The starting design is a nanobody against a HybE family [NiFe] hydrogenase assembly chaperone from Rhodocyclus tenuis.

Target: MPAIGNSPSASPAIAPAAPAVSGALHLHRDNPSTLLEAVFGDVGRQRMAGLPFLNPRLRVEAVDFADWQGHWLGVLITPWAMNLLLLPASEQGWPRLTQGAIRRVAFAAGNYDFVASVDARLGELHTCSLFSPVLEFADQDSARQTARAARIALTTLDDLAAVDTHAAGEISAPLSRRDFLRRAWR

Starting nanobody: DVQLQESGGGSVQAGGSLTLSCTASGLVLKNHSIGWYRQAPGKERELIATIASDGLMMYKDSVQGRFIITRDNTGDNTKSTVTLQMNRLKPEDTAVYYCNTIDMWTFYETWGQGTRVTVSS

Modelled complex:
């Protein structure tokens, strides 16, 4: 009886059985960092005035985009959010998804839900929010350090365990995503 | 597209309370902030309270301590209900109150149609 019911997580309704994704997959043969900064710099300039949660001390910066399982994984800092991004380097091993579809991605640090987005200049990419908003970052350096730490923590389980050794005085269980975000916020 | 539905406005005497509600629906809302703006007669529309998808709350000074924003993401990723509990209302809180969402990935906004709140002295 128990767990037999509907599992609300990772609904199969988001599976590739949805209407076919049209068009060719835009592949990023080179590091997408400069293109990401250009695209989201334009978004920032077009949408500056009056928005809540905008941190004027931050600028758009792509951090530590590198190969992960054959595709580009990195962190994008903007004045309004800090996001993990996956962009395709090849068609192999890239699950095609439509705008808004969700997939779960397994990292060494745990499973994270990514949302598919399609952009005219970037093509299809999958995104996961790390911070939304980013108001607690005093400057670009502190945001960048957090982005680098997050990028490392996702792919290295042992580093998460080591992070728990600070002022609390003893090693504890690996940080949950919520605990990680709470520390980086404050 | 995101759709917004507001409710809960009305008339109340000074010192009273009202609860506004905003239901946002769309494809994926977990990356959206949701907030409340108000526009008093002859004034500019002003942001008064917001709550991010991760629960971070911000309030304008004039309502802090009196208004409480909460967000309930119960159900799937395509719906959020945000409540604004307004306590110790003053005549200067009289305004049309608007619900707003911002897609924190693309920075696109969606606005509700507004609900009127009147606080009589």
């Amino acid at each position: 009886m128990p767990a037999i019911g509907n599992s609300p997580s990772a609904s199969p309704a988001i599976a590739p059985a949805a209407p076919a994704v049209s068009g060719a997959l835009h592949l990023h043969r080179d590091n997408p960092s400069t293109l990401l900064e250009a695209v989201f710099g334009d978004v920032g300039r077009q949408r500056m005035a009056g928005l809540p949660f905008l941190n004027p001390r931050l600028r758009v910066e792509a951090v530590d985009f590198a190969d992960w399982q054959g595709h580009w994984l990195g962190v994008l800092i903007t004045p309004w959010a800090m996001n993990l991004l996956l962009l395709p380097a090849s068609e192999q091993g890239w699950p095609r998804l439509t705008q808004g579809a969700i997939r779960r991605v397994a990292f060494a640090a745990g499973n994270y839900d990514f949302v598919a987005s399609v952009d005219a200049r970037l093509g299809e990419l999958h995104t996961c929010s790390l911070f939304s908003p980013v108001l607690e970052f005093a400057d670009q350096d502190s945001a960048r350090q957090t982005a680098r730490a997050a990028r490392i923590a996702l792919t290295t389980l042992d580093d998460l365990a080591a992070v728990d050794t600070h002022a609390a005085g003893e090693i504890s269980a690996p940080l949950s995503r919520r605990d990680f975000l709470r520390r980086a916020w404050r | 597209d995101v759709q917004l539905q507001e409710s809960g406005g009305g008339s109340v005497q000074a010192g009273g309370s009202l609860t506004l509600s905003c239901t946002a629906s769309g494809l994926v809302l977990k990356n959206h902030s949701i907030g409340w703006y108000r526009q008093a007669p002859g004034k500019e529309r002003e942001l008064i309270a917001t709550i991010a998808s991760d629960g971070l709350m911000m309030y304008k000074d004039s309502v802090q301590g009196r208004f409480i924003i909460t967000r309930d993401n119960t159900g799937d990723n395509t719906k959020s209900t945000v409540t604004l509990q307004m306590n110790r209302l003053k005549p200067e809180d009289t305004a049309v109150y608007y619900c707003n969402t911002i897609d924190m990935w693309t920075f696109y906004e969606t606005w509700g149609q507004g609900t009127r709140v009147t606080v009589s002295s």

Numbering is sequential along each chain, not Kabat or IMGT. All structures and binding effects here are computed, and none has been measured.

In CDR3, W105 sits against target F40, L76, N83, L85, L125 and T127 and hydrogen-bonds to S117. Binder F107 lies on target V43, R47, L51 and W80, and binder M104 also meets W80. Binder S33, L47, I102 and much of CDR2 surround the target's P52–F53 loop.

## Mutant 1: S53D/D54L

Per the model, S53D/D54L probably lowers affinity. These CDR2 residues only graze target S132 and P133 in the starting design. The mutant has no reliable pose, so contacts cannot explain the loss.

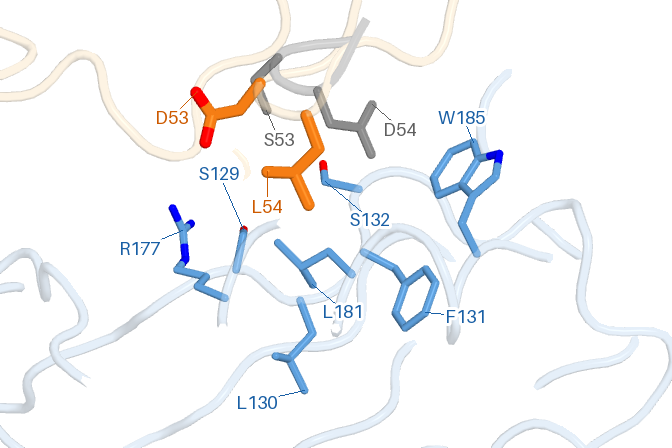
S53D/D54L near target S129, F131, S132 and R177, with old side chains gray, new ones orange and target residues blue. Dashes in these pictures mark polar contacts in a single prediction; the text goes by what most predictions agree on, which may be fewer bonds.

## Mutant 2: N31K/Y108M

With N31K/Y108M, the complex is predicted to form less readily. N31 in CDR1 brushes target V115, T127 and S129, while Y108 in CDR3 has no stable partner. The mutant's placement is uncertain, leaving the cause open.

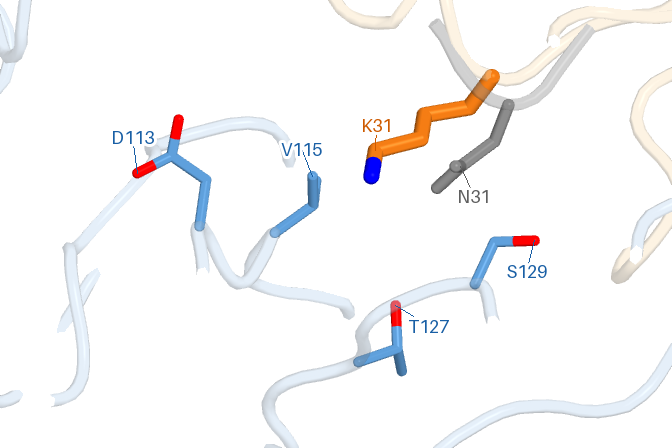
N31K, laid onto the earlier pose, with target D113, V115, T127 and S129.

## Mutant 3: S33K/A52S/F107N

What S33K/A52S/F107N does to predicted binding is reduce it. Binder S33 and A52 rest on target F53, and binder F107 covers a largely nonpolar patch. Added charge and polarity may suit these surfaces poorly, though no dependable pose confirms that.

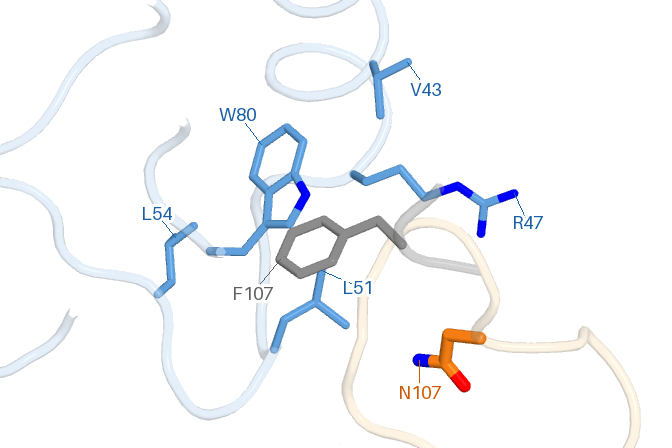
F107N, laid onto the earlier pose, with target V43, R47, L51 and W80.

## Mutant 4: V28A/N31D/L56Y

V28A/N31D/L56Y underperforms the current lead in modelled binding. V28A trims a CDR1 side chain touching target I102 and V115, N31D puts a charge nearby, and L56Y enlarges CDR2's contact residue at target P133. The mutant does not dock convincingly, and the effects cannot be separated.

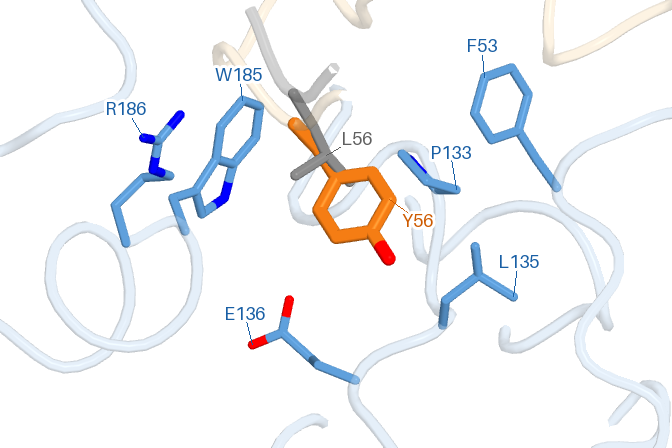
L56Y with target F53, P133, L135 and E136.

## Mutant 5: W105F

For W105F, predicted binding improves greatly, making this the current lead. Phenylalanine keeps target F40, N83, L85, L125 and T127, gives up L76, and touches S117 without the hydrogen bond. The binder shifts, so its I102 and F107 reach target F53 as its T50 leaves it. The smaller ring probably seats CDR3 better in this mostly hydrophobic pocket between helix and strands.

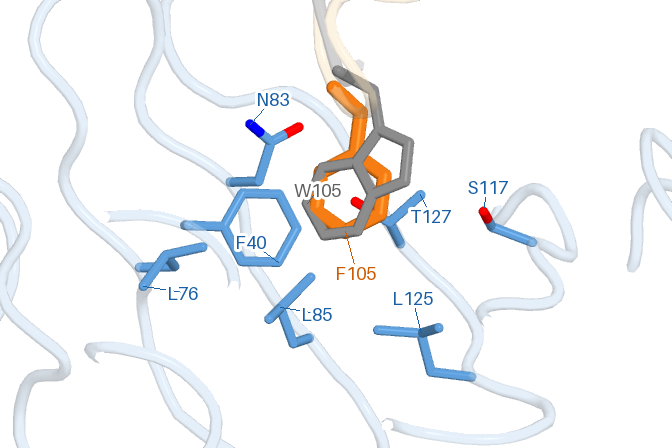
W105F with target F40, L76, N83, L85, S117, L125 and T127.

## Mutant 6: I102T

For the binder carrying I102T, predicted association is strongly disfavored relative to the current lead. I102 lies against target F53, whereas threonine finds no lasting contact. As the pose moves, binder M104 also loses F53, while binder T50 and A52 pick it up. A smaller, polar side chain seems a poor anchor for CDR3 on this nonpolar loop.

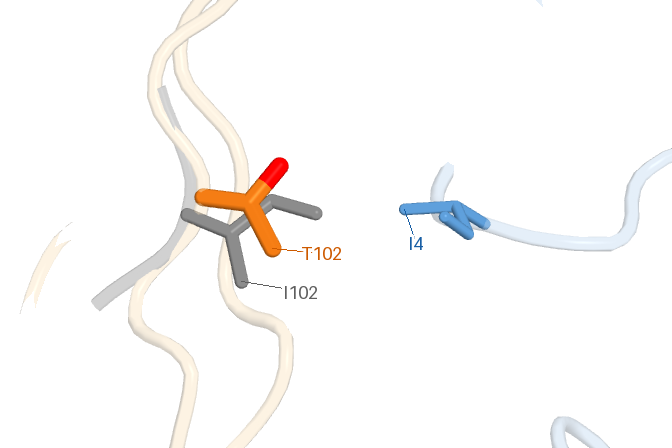
I102T, with the old binder laid onto the new pose and target I4 drawn.

## Mutant 7: L56Y

Per the model, L56Y alone probably lowers affinity sharply. Both leucine and tyrosine rest on target P133, so the contacts do not account for the drop. The pose does move, perhaps to accommodate the ring.

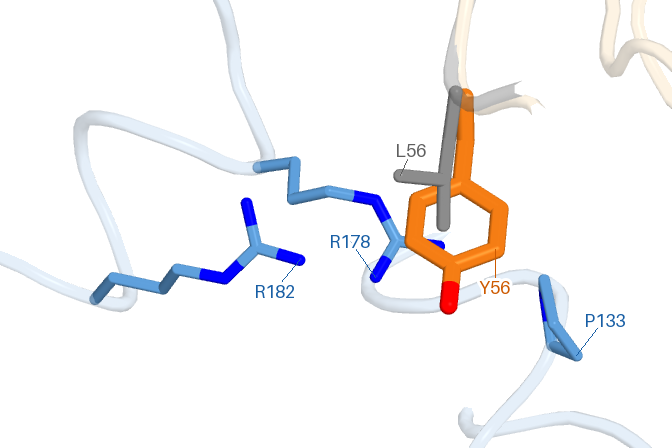
L56Y, with the old binder laid onto the new pose, near target P133, R178 and R182.

## Mutant 8: M58K/I102V/M104Y

With M58K/I102V/M104Y, the complex is expected to form far less readily. All three original residues touch target F53, with M58 also on P52 and L135, and M104 on W80. Putting a charge at binder position 58 or shortening 102 could weaken that hydrophobic cluster, but without a credible pose no single mutation can be blamed.

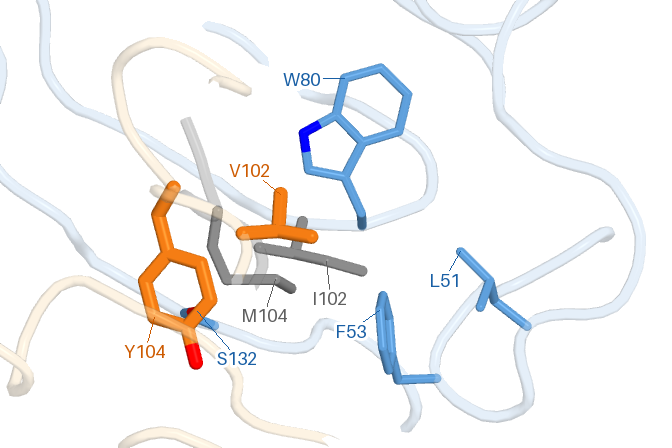
I102V/M104Y, laid onto the earlier pose, with target L51, F53, W80 and S132.

## Mutant 9: L27I/S53D/F105Y

L27I/S53D/F105Y reduces predicted binding substantially. Binder L27 and S53 only skim target G100 and S132, respectively, while F105 occupies the pocket. A tyrosine hydroxyl might be costly to bury there, but the pose is unresolved and the other mutations could contribute.

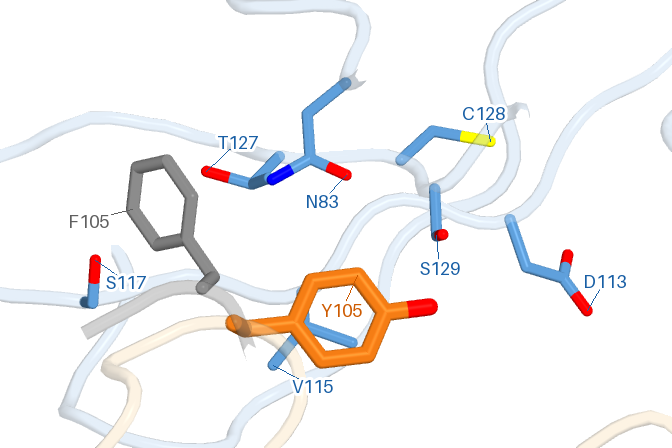
F105Y with target N83, V115, S117 and T127.

## Mutant 10: F105L/T106G/F107Y

In modelled binding, F105L/T106G/F107Y falls far short of the current lead. In a shifted pose, L105 retains only target F40 and T127, and G106, like the threonine before it, makes only glancing contact. Y107 keeps a backbone hydrogen bond to target R47 and reaches S117, but leaves V43, M48, L51, F53 and W80. Losing packing in both the pocket and the adjoining patch probably explains the decline.

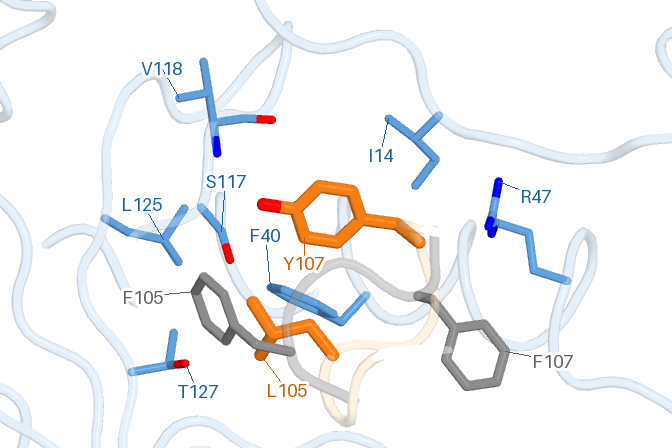
F105L/F107Y, with the old binder laid onto the new pose, near target F40, R47, S117 and T127.

## Mutant 11: M58Y

For M58Y, predicted binding deteriorates. Methionine spans target P52, F53 and L135, while tyrosine holds only P52. In the altered pose, target F53 leaves binder I102, M104 and F107 for T50, A52 and L56. A rigid ring may follow this surface less well than a flexible chain.

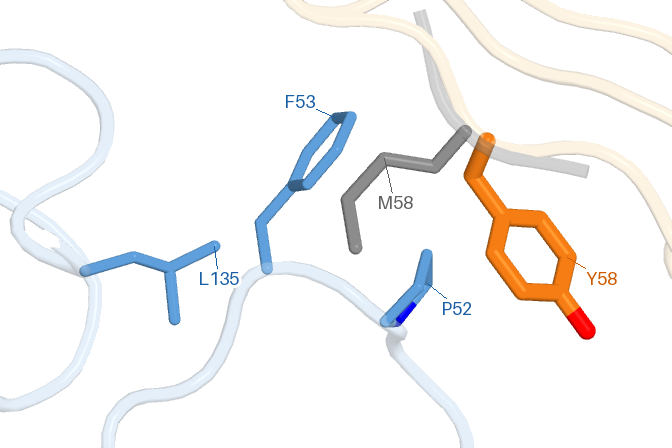
M58Y with target P52, F53 and L135.

## Mutant 12: D54E/E109D

For the binder carrying D54E/E109D, modelled association is disfavored. E54 gains a hydrogen bond to the backbone of target S132, but D109 loses the salt bridge that E109 makes with target R47. The pose shifts, and binder F107 comes off target M48. Aspartate may be too short for the bridge, with the new bond failing to compensate.

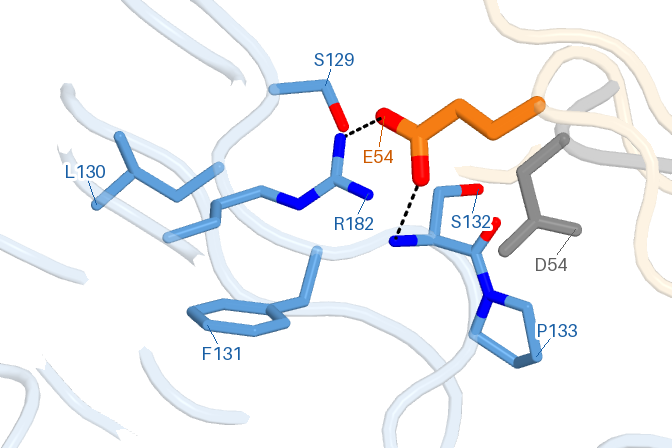
D54E with target S129, F131, S132 and P133.

## Mutant 13: A52G/F107Y/Y108F

Per the model, A52G/F107Y/Y108F probably weakens binding considerably. Binder G52 loses alanine's contact with target P133, and F108 loses tyrosine's light touch on R47. Y107 hydrogen-bonds to the backbone of target P52 and reaches L54, but gives up V43, M48, F53 and the backbone bond to R47. Both mutants containing F107Y fare poorly, hinting that the hydroxyl misplaces the ring, though neither isolates it.

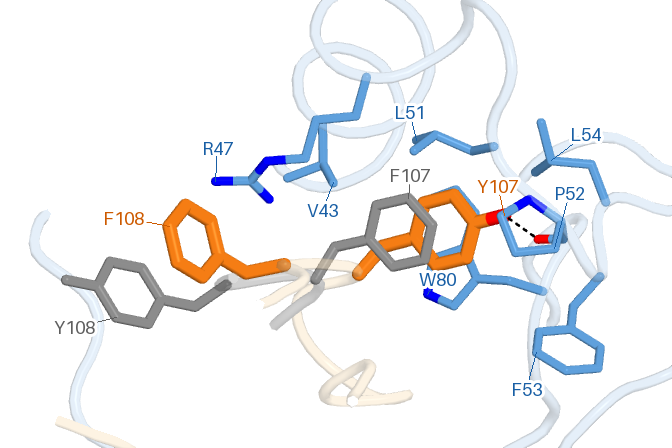
F107Y/Y108F with target V43, R47, L51, P52, F53 and W80.

## Mutant 14: M58I/F105L/F107G

With M58I/F105L/F107G, the complex is predicted to form about as readily, and the current lead stays. Binder I58 keeps only target F53, and G107 merely brushes R47 and M48. The pose adjusts, with L105 touching target F40, N83 and T127 and making a backbone hydrogen bond to W80. Binder V28, I102 and M104 gain target V115, L51 and P133, respectively, which may offset the losses. The ring at 107 appears dispensable in this combination.

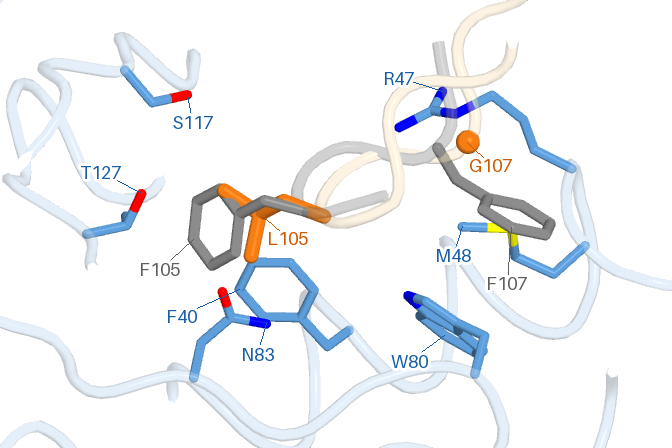
F105L/F107G with target F40, R47, M48, W80, N83 and T127.

## Mutant 15: T106W/F107G

T106W/F107G improves predicted binding and becomes the current lead, retaining F105. T106 hardly reaches the target, whereas W106 lies against target F40, S117, D119 and L125, with a hydrogen bond to S117 and a backbone one to R47. G107 surrenders phenylalanine's packing, and in the new pose binder I102 leaves target F53. Tryptophan plausibly fills unused space beside the pocket while glycine gives the loop room, but the result belongs to the pair.

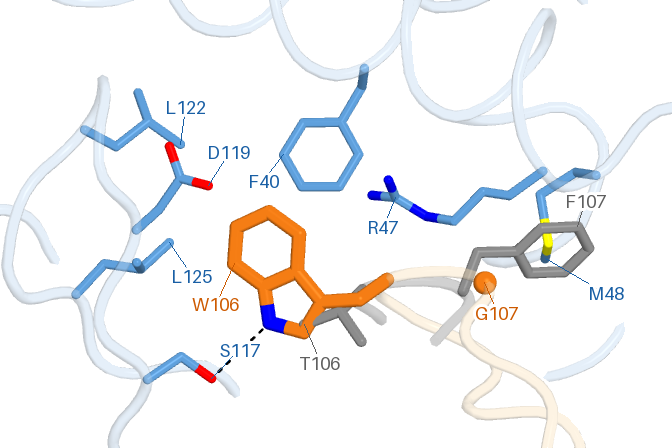
T106W/F107G with target F40, R47, S117, D119 and L125.

## Mutant 16: K30D/N31R/M104Y

K30D/N31R/M104Y outperforms the current lead in modelled binding and is carried forward. Binder K30 has no steady partner, but D30 forms a salt bridge with target R177 and a backbone hydrogen bond to S129. R31 turns asparagine's faint contact into a hydrogen bond with target T127. Y104 keeps target W80, adds M48 and F53, and hydrogen-bonds to the backbone of P52. These gains seem to outweigh binder L27 and V28 leaving target G100, and S33 leaving F53. M104Y also appears in mutant 8, so its effect may depend on its neighbors.

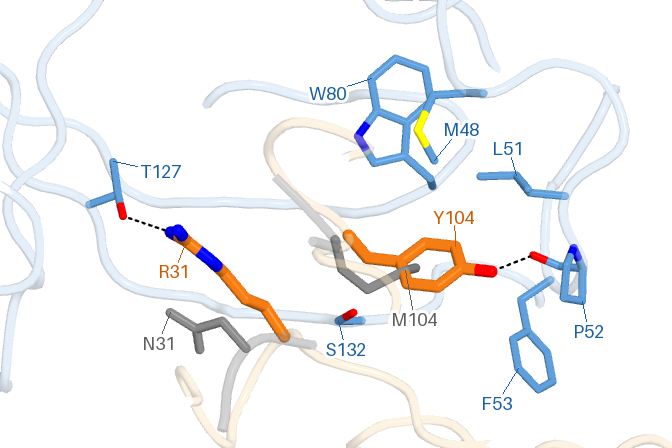
N31R/M104Y with target M48, P52, F53, W80 and T127.

## What the predictions favor

The best design is K30D/N31R/M104Y/W105F/T106W/F107G, with a confidently modelled interface and far better predicted binding than the start.

Final nanobody: DVQLQESGGGSVQAGGSLTLSCTASGLVLDRHSIGWYRQAPGKERELIATIASDGLMMYKDSVQGRFIITRDNTGDNTKSTVTLQMNRLKPEDTAVYYCNTIDYFWGYETWGQGTRVTVSS

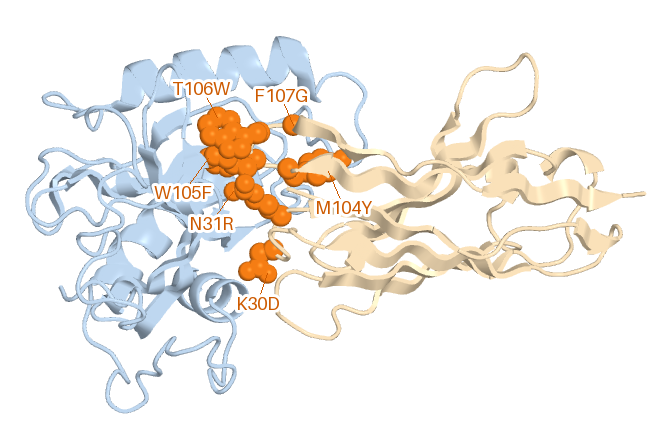
The final complex, with the target pale blue, the binder pale orange and side chains that differ from the start as orange spheres.

The predictions favor an aromatic CDR3 tip. Phenylalanine at binder position 105, in the pocket formed by target F40, N83, L85, L125 and T127, is the only gain isolated by a single mutation. Beside it, they favor tryptophan at 106 paired with glycine at 107, and tyrosine at 104 against target M48, F53 and W80.

Around the target's P52–F53 loop and P133, the preference is for nonpolar, nonaromatic side chains such as binder I102, M58 and L56. In CDR1, it is for polar partners, with D30 facing target R177 and R31 facing T127, though these are tested only alongside Y104.

The clearest things to avoid are threonine at binder position 102 and tyrosine at 56 or 58, each of which lowers predicted affinity alone. Aspartate at 53 or 109 and tyrosine at 105 or 107 are also suspect, but appear only in combinations.